Mutating a nanobody against an ABM domain protein

The target, an ABM domain-containing protein from Bacteroidota: MFVRLTFLTIQSKDAEKMKRIYIDKITPVVKAQKGNVGIRLLEPVKGENPEYVSLTEWQTAADAEAYEASGTYRQLVDSLKDMYTAKPVLKTYNVVESKVAITP

The starting binder, a 118-residue nanobody (VHH): QVQLVETGGGLVQPGGSLKLSCAASGSSISDYYLGWYRQAPGKQRELVATMRSADNTNSEDSVKGRFTISRDNAKNTVYLQMNSLKPEDTAVYYCNAWTFGWGLLDYWGQGTQVTVSS

The two are predicted to dock like this:
């Protein structure tokens, strides 16, 4: 499992609008990409940190690379550009699998 | 500009079926992501089903296996086949077309009422 985290710092006045666009428009686009396993938006806990996190899960690193190479990721990030207070930051991860859990 | 017009809503008994149609004009639907959304009274609008192509569809878990999104490019029309309808499916159903590029281009129909009641 390969994970992409996009860190977003959103103007307070735009937070509710950004969340609505993410749920209604961004989520279905990303779920339609080959190899996408999941997508979720992480909202900062009040008084902790200022960043939202877009978390996407992919079956393989190649699937995530194709998503970025298609230009789809850039289009989605750029669609929110007027709402950012800082440039978004992308970080990528491999999942360290647990030996305790047995999934169905 | 894309204009979307939904038809096919109505009153149906639980367990019944309806097929919603969304006729598009102004531009080809092949250029857009397509979707159906619904809003029940007093609730937030929720996603029902979306598609980019015949092989690239997605639907909300509560309607999987019951609702199918499809399209006819020759008629510039998108459909929602709704089977095994439940009272919880009662809502206004909206057709939606959107694309990303120079910002979000996002077009909605006026909605069609679906009522599932005995």

The site takes in a helical stretch of the target from I21 to A32, the loop residues Q33 and K34, and another helical stretch from T72 to S79. It mixes greasy side chains with charged ones such as D24, K25 and K31. Numbering is sequential along each chain, so it does not follow an antibody scheme.

All structures and effects here come from computational prediction, with nothing measured. Each step mutates the template, meaning the best design so far, and is judged against it.

Step 1. Y33E and D106G. The binder's Y33, in CDR1, rests against target V29, and its D106, in CDR3, forms a salt bridge with target K25. The pair is predicted to hurt binding, so the template stays. The variant has no reliable docked pose. Glutamate is a poor partner for valine and glycine cannot make a salt bridge, so either change could be responsible.

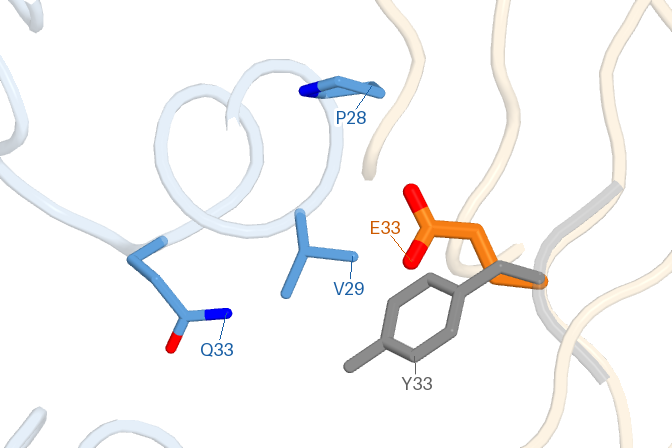
Y33E overlaid on the template's pose near target P28, V29 and Q33, with the old side chain in gray, the new one in orange and target residues in blue. These views use one predicted model apiece and draw its polar contacts as dashes; the text goes by what most predictions agree on, which may be fewer bonds.

Step 2. N56L and W98Y. In CDR2, N56 sits against target A32 and hydrogen-bonds to its backbone, while W98 in CDR3 lies on target K25 and P28. The modelled interaction loses strength, and the template is unchanged. No convincing complex emerges. Leucine gives up the side-chain hydrogen bond, and tyrosine offers a smaller ring to the proline and the lysine's carbon chain. Both are plausible costs.

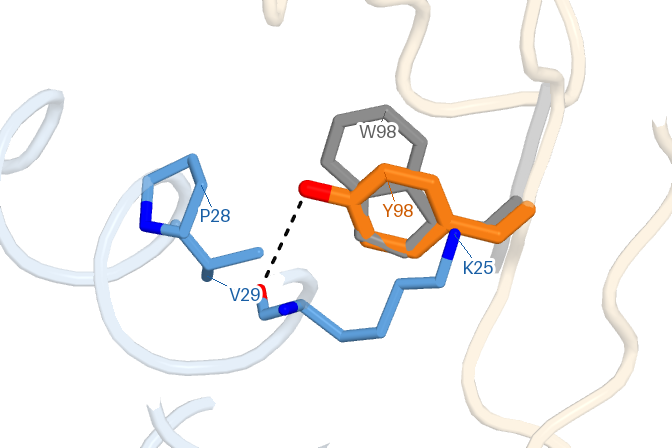
W98Y beside target K25, P28 and V29.

Step 3. T50L and W98Q. The binder's T50, in CDR2, touches target P28, as does W98, which also covers K25. The prediction is that this is probably a worse binder, and it is dropped. Its placement on the target is uncertain. Glutamine lacks the flat aromatic face that suits proline, and leucine may crowd the threonine's spot, but the two effects cannot be separated.

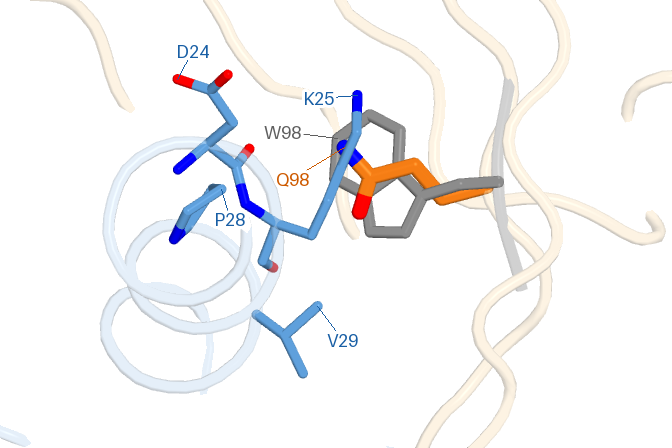
W98Q superimposed on the template's pose, with target D24, K25, P28 and V29.

Step 4. N96I. This CDR3 asparagine hydrogen-bonds to target K25. With isoleucine there, computed binding appears diminished, so the template stands. There is no dependable pose to inspect, but this mutation comes alone. A likely explanation is that a branched, greasy side chain sits badly in the polar surroundings of the lysine's tip.

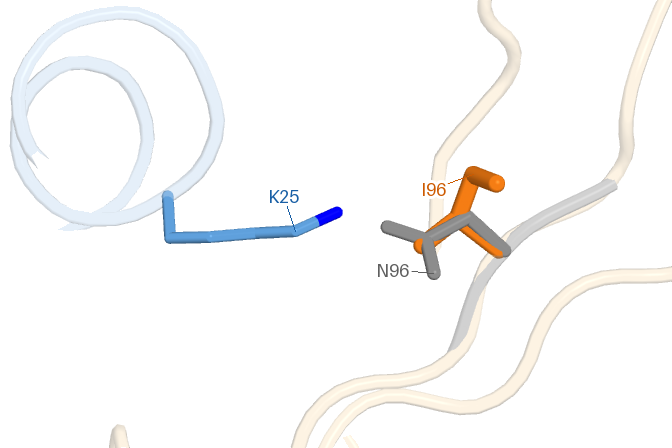
N96I laid over the template's pose next to target K25.

Step 5. W102K. The tryptophan is in CDR3 and has no consistent contact with the target. The swap seems to help predicted binding, and the W102K variant becomes the template. The lysine makes no consistent contact either, though the binder's W98 gains a hydrogen bond to the backbone of target K25. The benefit may be indirect, with an exposed polar residue letting the loop settle differently.

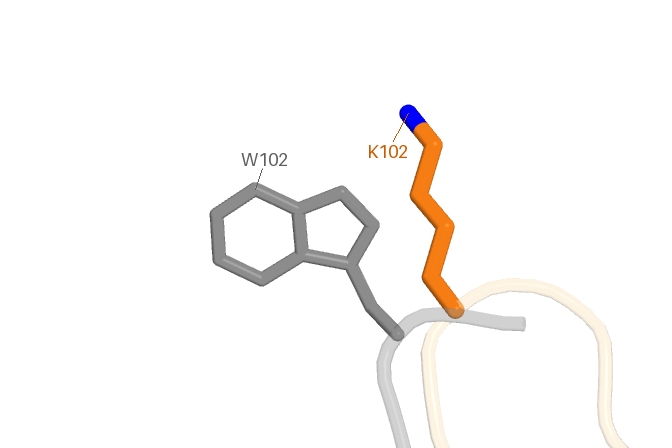
W102K, with no target residue near enough to be drawn.

Step 6. W98V and D106N. Both binder residues lie against target K25, with W98 bonding to its backbone and D106 pairing with its charge. W98 also covers P28. With these mutations, the binder is expected to underperform the template by a wide margin, so neither is kept. The variant cannot be placed with confidence. Valine has neither the reach nor the ring NH of tryptophan, and asparagine is uncharged, so the hold on K25 probably weakens in two places.

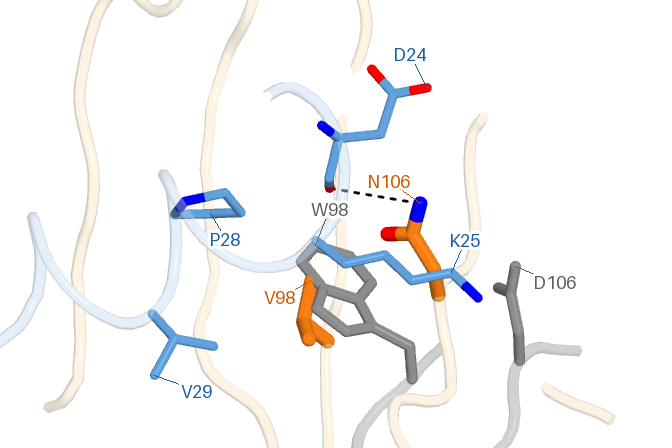
W98V and D106N with target D24, K25, P28 and V29.

Step 7. N96Y and F100W. N96 hydrogen-bonds to target K25, and F100 in CDR3 nestles between the helices against K25, I26, V29, L76 and S79. These changes are predicted to hurt binding badly, and the template stays. No trustworthy pose results. Both substitutions add bulk, so crowding at either position is a reasonable guess.

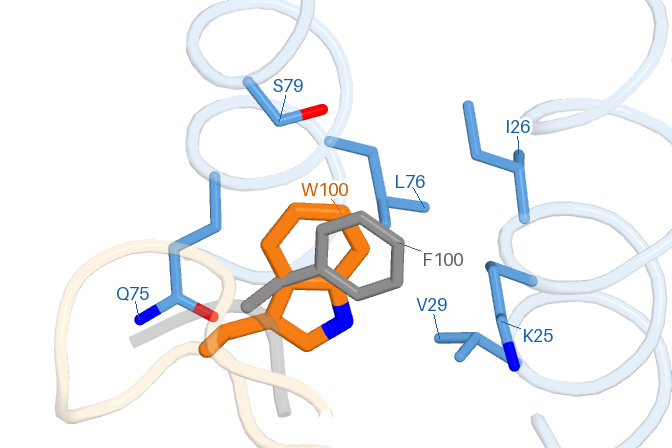
F100W overlaid on the template's pose among target K25, I26, V29, Q75, L76 and S79.

Step 8. Y33D and D106N. The binder's Y33 leans on target V29, and D106 lies against target K25 in a salt bridge. The computed interaction loses a great deal of strength, and the variant is discarded. Its pose is unresolved. Every variant so far that removes the charge at 106 has fared poorly, which points to the salt bridge, although each carries a second mutation.

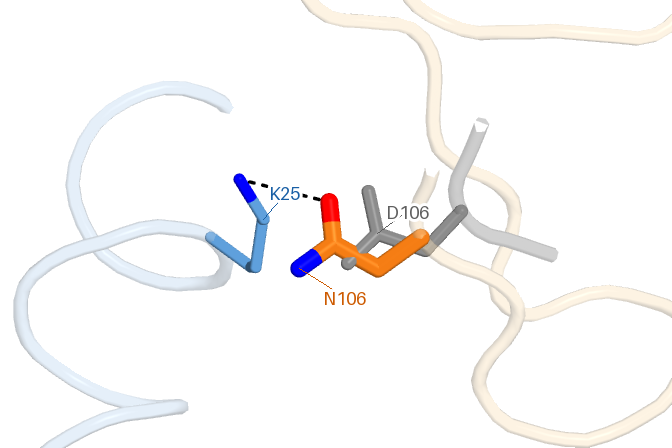
D106N next to target K25.

Step 9. R52G and N56H. In CDR2, R52 only grazes target A32, while N56 touches it and bonds to its backbone. This is probably a neutral change by the prediction, so the template is retained. G52 has no lasting contact, and H56 stays against A32 without the hydrogen bond. Neither the arginine nor that bond seems essential in this pose.

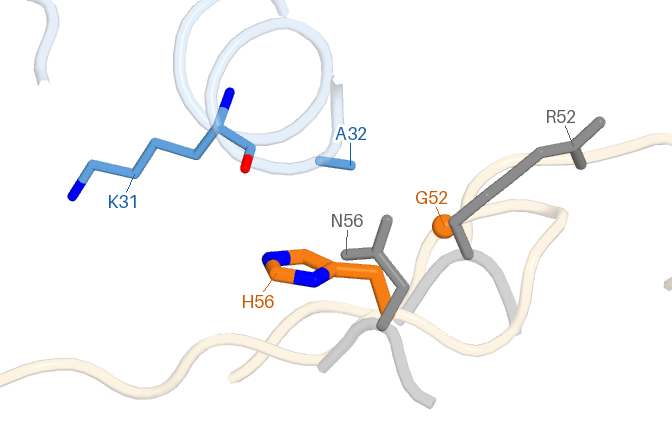
N56H and R52G near target K31 and A32.

Step 10. Y33D and N56L. The binder's Y33 contacts target V29, and N56 has its contact and backbone hydrogen bond with target A32. Modelled binding appears essentially unaffected, and the template does not change. D33 hardly reaches V29, while L56 lies against target A32 and Q33.

Other contacts shift too. R52 bonds to target Q75, N58 meets A32, and F100 trades V29 for Q75, while W98 loses P28 and its bond to the K25 backbone. Gains and losses may cancel. Since both mutations are tolerated here, suspicion moves toward D106N in step 8 and W98Y in step 2, without settling either case.

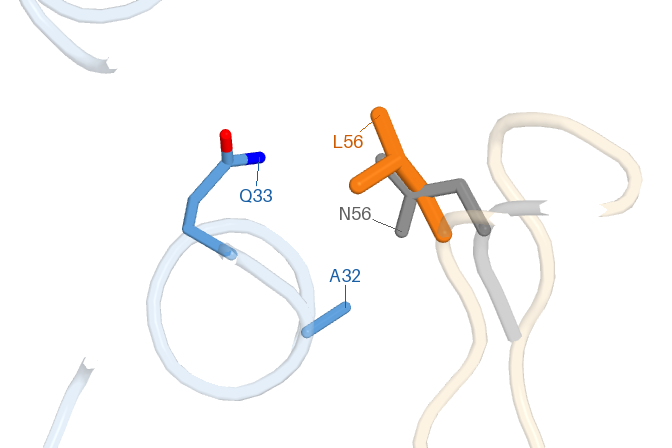
N56L beside target A32 and Q33, with the template superimposed on the variant's pose.

Step 11. W98G. The tryptophan covers target K25 and P28 and bonds to the K25 backbone. Removing it is predicted to hurt binding severely, so W98 stays. No credible pose remains. This single mutation isolates the position, and it agrees with the variants carrying tyrosine, glutamine or valine there. The broad ring probably matters, though glycine may also loosen the loop.

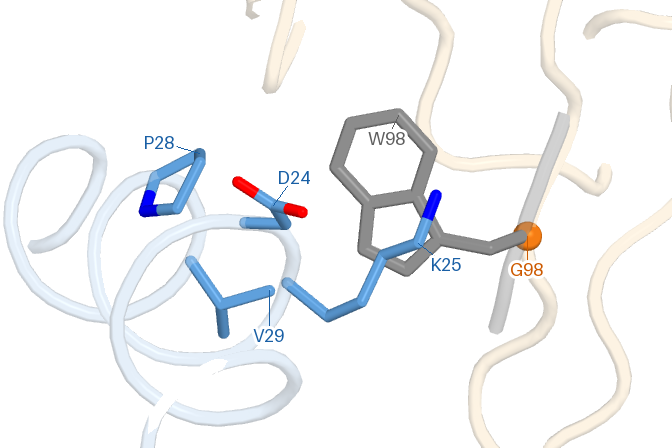
W98G laid over the template's pose, with target D24, K25, P28 and V29.

Step 12. A54D and N96K. A54, in CDR2, makes no regular target contact, and N96 hydrogen-bonds to target K25. This variant is expected to outbind the template by a large margin, and both mutations are carried forward. D54 is still out of contact, and K96 only brushes target D24 and K25. Elsewhere, the binder's Y33 gains packing and a hydrogen bond with target Q75, and T50 reaches A32. Framework Y37 loses its bond to the D24 backbone, and N56 lets go of A32.

The mutated residues' own contacts do not explain the gain, which may come from a shift in how the binder sits. The asparagine's hydrogen bond is evidently dispensable. Given the isoleucine and tyrosine variants, position 96 may simply prefer a flexible polar side chain.

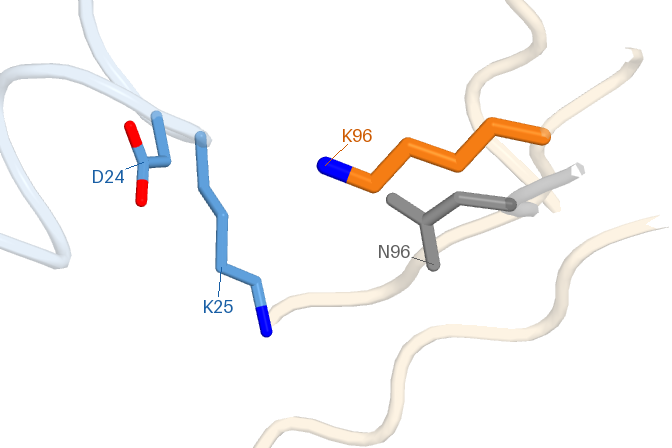
N96K near target D24 and K25.

Step 13. R52A and N58R. In the current pose, the binder's R52 lies against target A32, Q33 and T72, and hydrogen-bonds to Q33, T72 and the V29 backbone. N58, also in CDR2, touches target K31 and A32. The pair seems to help predicted binding, and this variant takes over as the template.

A52 only skims target V29, A32 and Q33. R58 keeps the contacts with K31 and A32, despite putting a positive charge near the lysine. N56 now rests on target Q33 and bonds to the K34 backbone. Trimming residue 52 may let CDR2 settle against that loop, but neither mutation can take the credit alone.

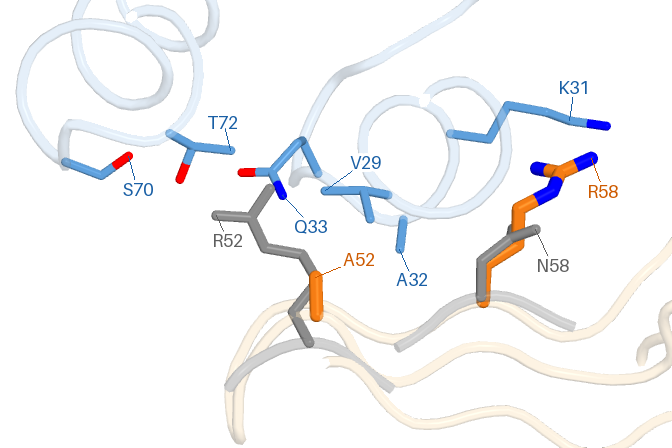
R52A and N58R with target V29, K31, A32, Q33, S70 and T72.

Step 14. T99G and F100I. In CDR3, the backbone of T99 hydrogen-bonds to target K25, and F100 fits among K25, I26, V29, Q75, L76 and S79. The modelled interaction loses much of its strength, so the template stays. G99 has no stable contact. I100 touches target V29, T72 and Q75 but no longer K25, I26, L76 or S79. The binder's L104 picks up S79, while Y33 loses its packing on Q75 and D106 its packing on K25. Isoleucine likely fills the space between the helices less well, and glycine may let the backbone drift.

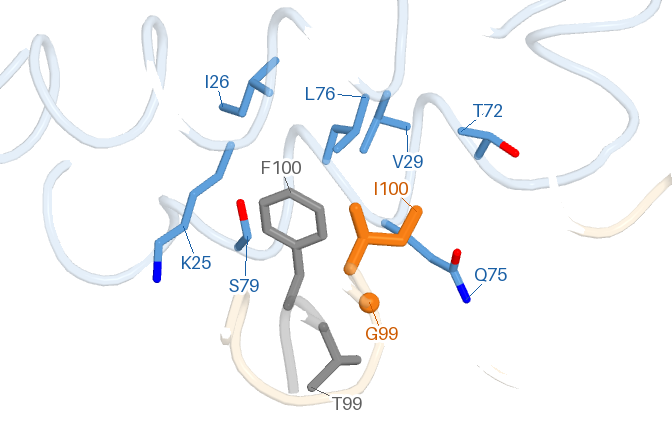
F100I and T99G with target K25, I26, V29, T72, Q75, L76 and S79.

Step 15. T99N and F100R. Again the starting point is T99's backbone bond to target K25 and F100's seat between the helices. The prediction is that this is probably a far worse binder, and it is set aside. The variant has no well-defined pose. Arginine would bring a positive charge into a largely greasy spot beside K25, a likely cost, though T99N could contribute.

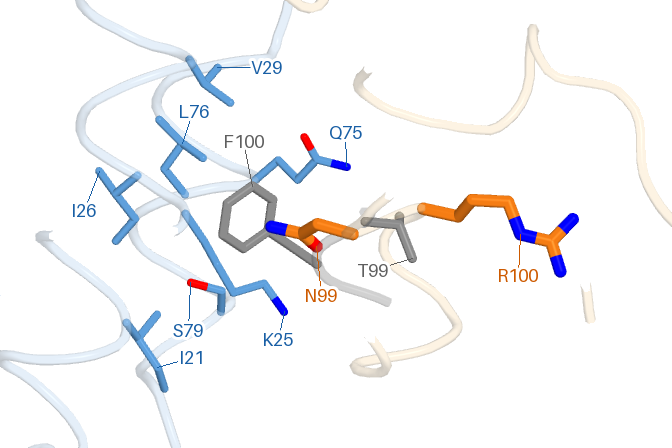
F100R and T99N overlaid on the template's pose, with target I21, K25, I26, V29, Q75, L76 and S79.

Step 16. L105F. This CDR3 leucine makes only glancing contact with target K25. With phenylalanine in its place, computed binding appears about the same, and the template is kept. F105 is just as marginal a contact, so the larger ring presumably finds little extra surface to use.

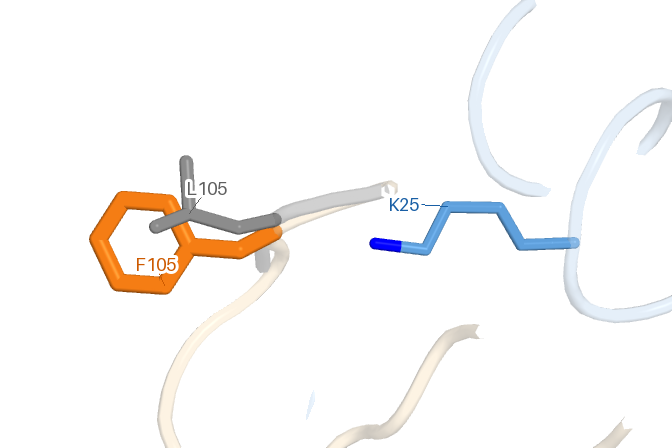
L105F near target K25.

The best design overall is the one from step 13, carrying R52A, A54D, N58R, N96K and W102K. It has a confidently modelled interface and is predicted to bind far better than the starting nanobody.

Its sequence: QVQLVETGGGLVQPGGSLKLSCAASGSSISDYYLGWYRQAPGKQRELVATMASDDNTRSEDSVKGRFTISRDNAKNTVYLQMNSLKPEDTAVYYCKAWTFGKGLLDYWGQGTQVTVSS

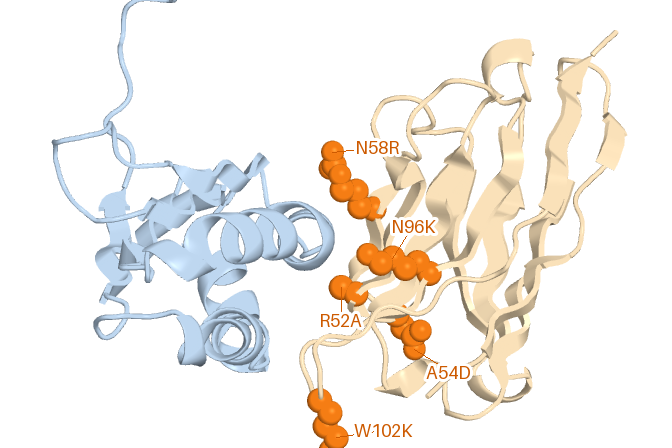
The whole final complex, with the target in pale blue, the binder in pale orange and the side chains that differ from the start as orange spheres.

So what does this target want? The predictions favor a CDR3 built around target K25. Keep a tryptophan at binder position 98 to cover K25, P28 and V29 and bond to the K25 backbone. Keep an aspartate at 106 for the salt bridge, and preserve the loop shape that lets the backbones of T99 and L104 bond to the same lysine. At 100, the favored residue is phenylalanine, seated between the helices against I26, V29 and L76. The evidence is most direct for W98, since 99, 100 and 106 change only in paired mutations.

Around that core, the favored model has the binder's Y33 on target V29 and Q75, L47 and T50 on P28, and N56 against the Q33 and K34 loop. Framework E60 forms a salt bridge with target K31, which may offset the nearby R58. Positions 33, 52, 56 and 105 tolerate some change. The predicted gains come with lysine at 102, lysine at 96 paired with aspartate at 54, and alanine at 52 paired with arginine at 58, so residues that make little contact are worth exploring. The predictions argue against shrinking W98, neutralizing D106, putting isoleucine at 96, or disturbing the T99 and F100 pair.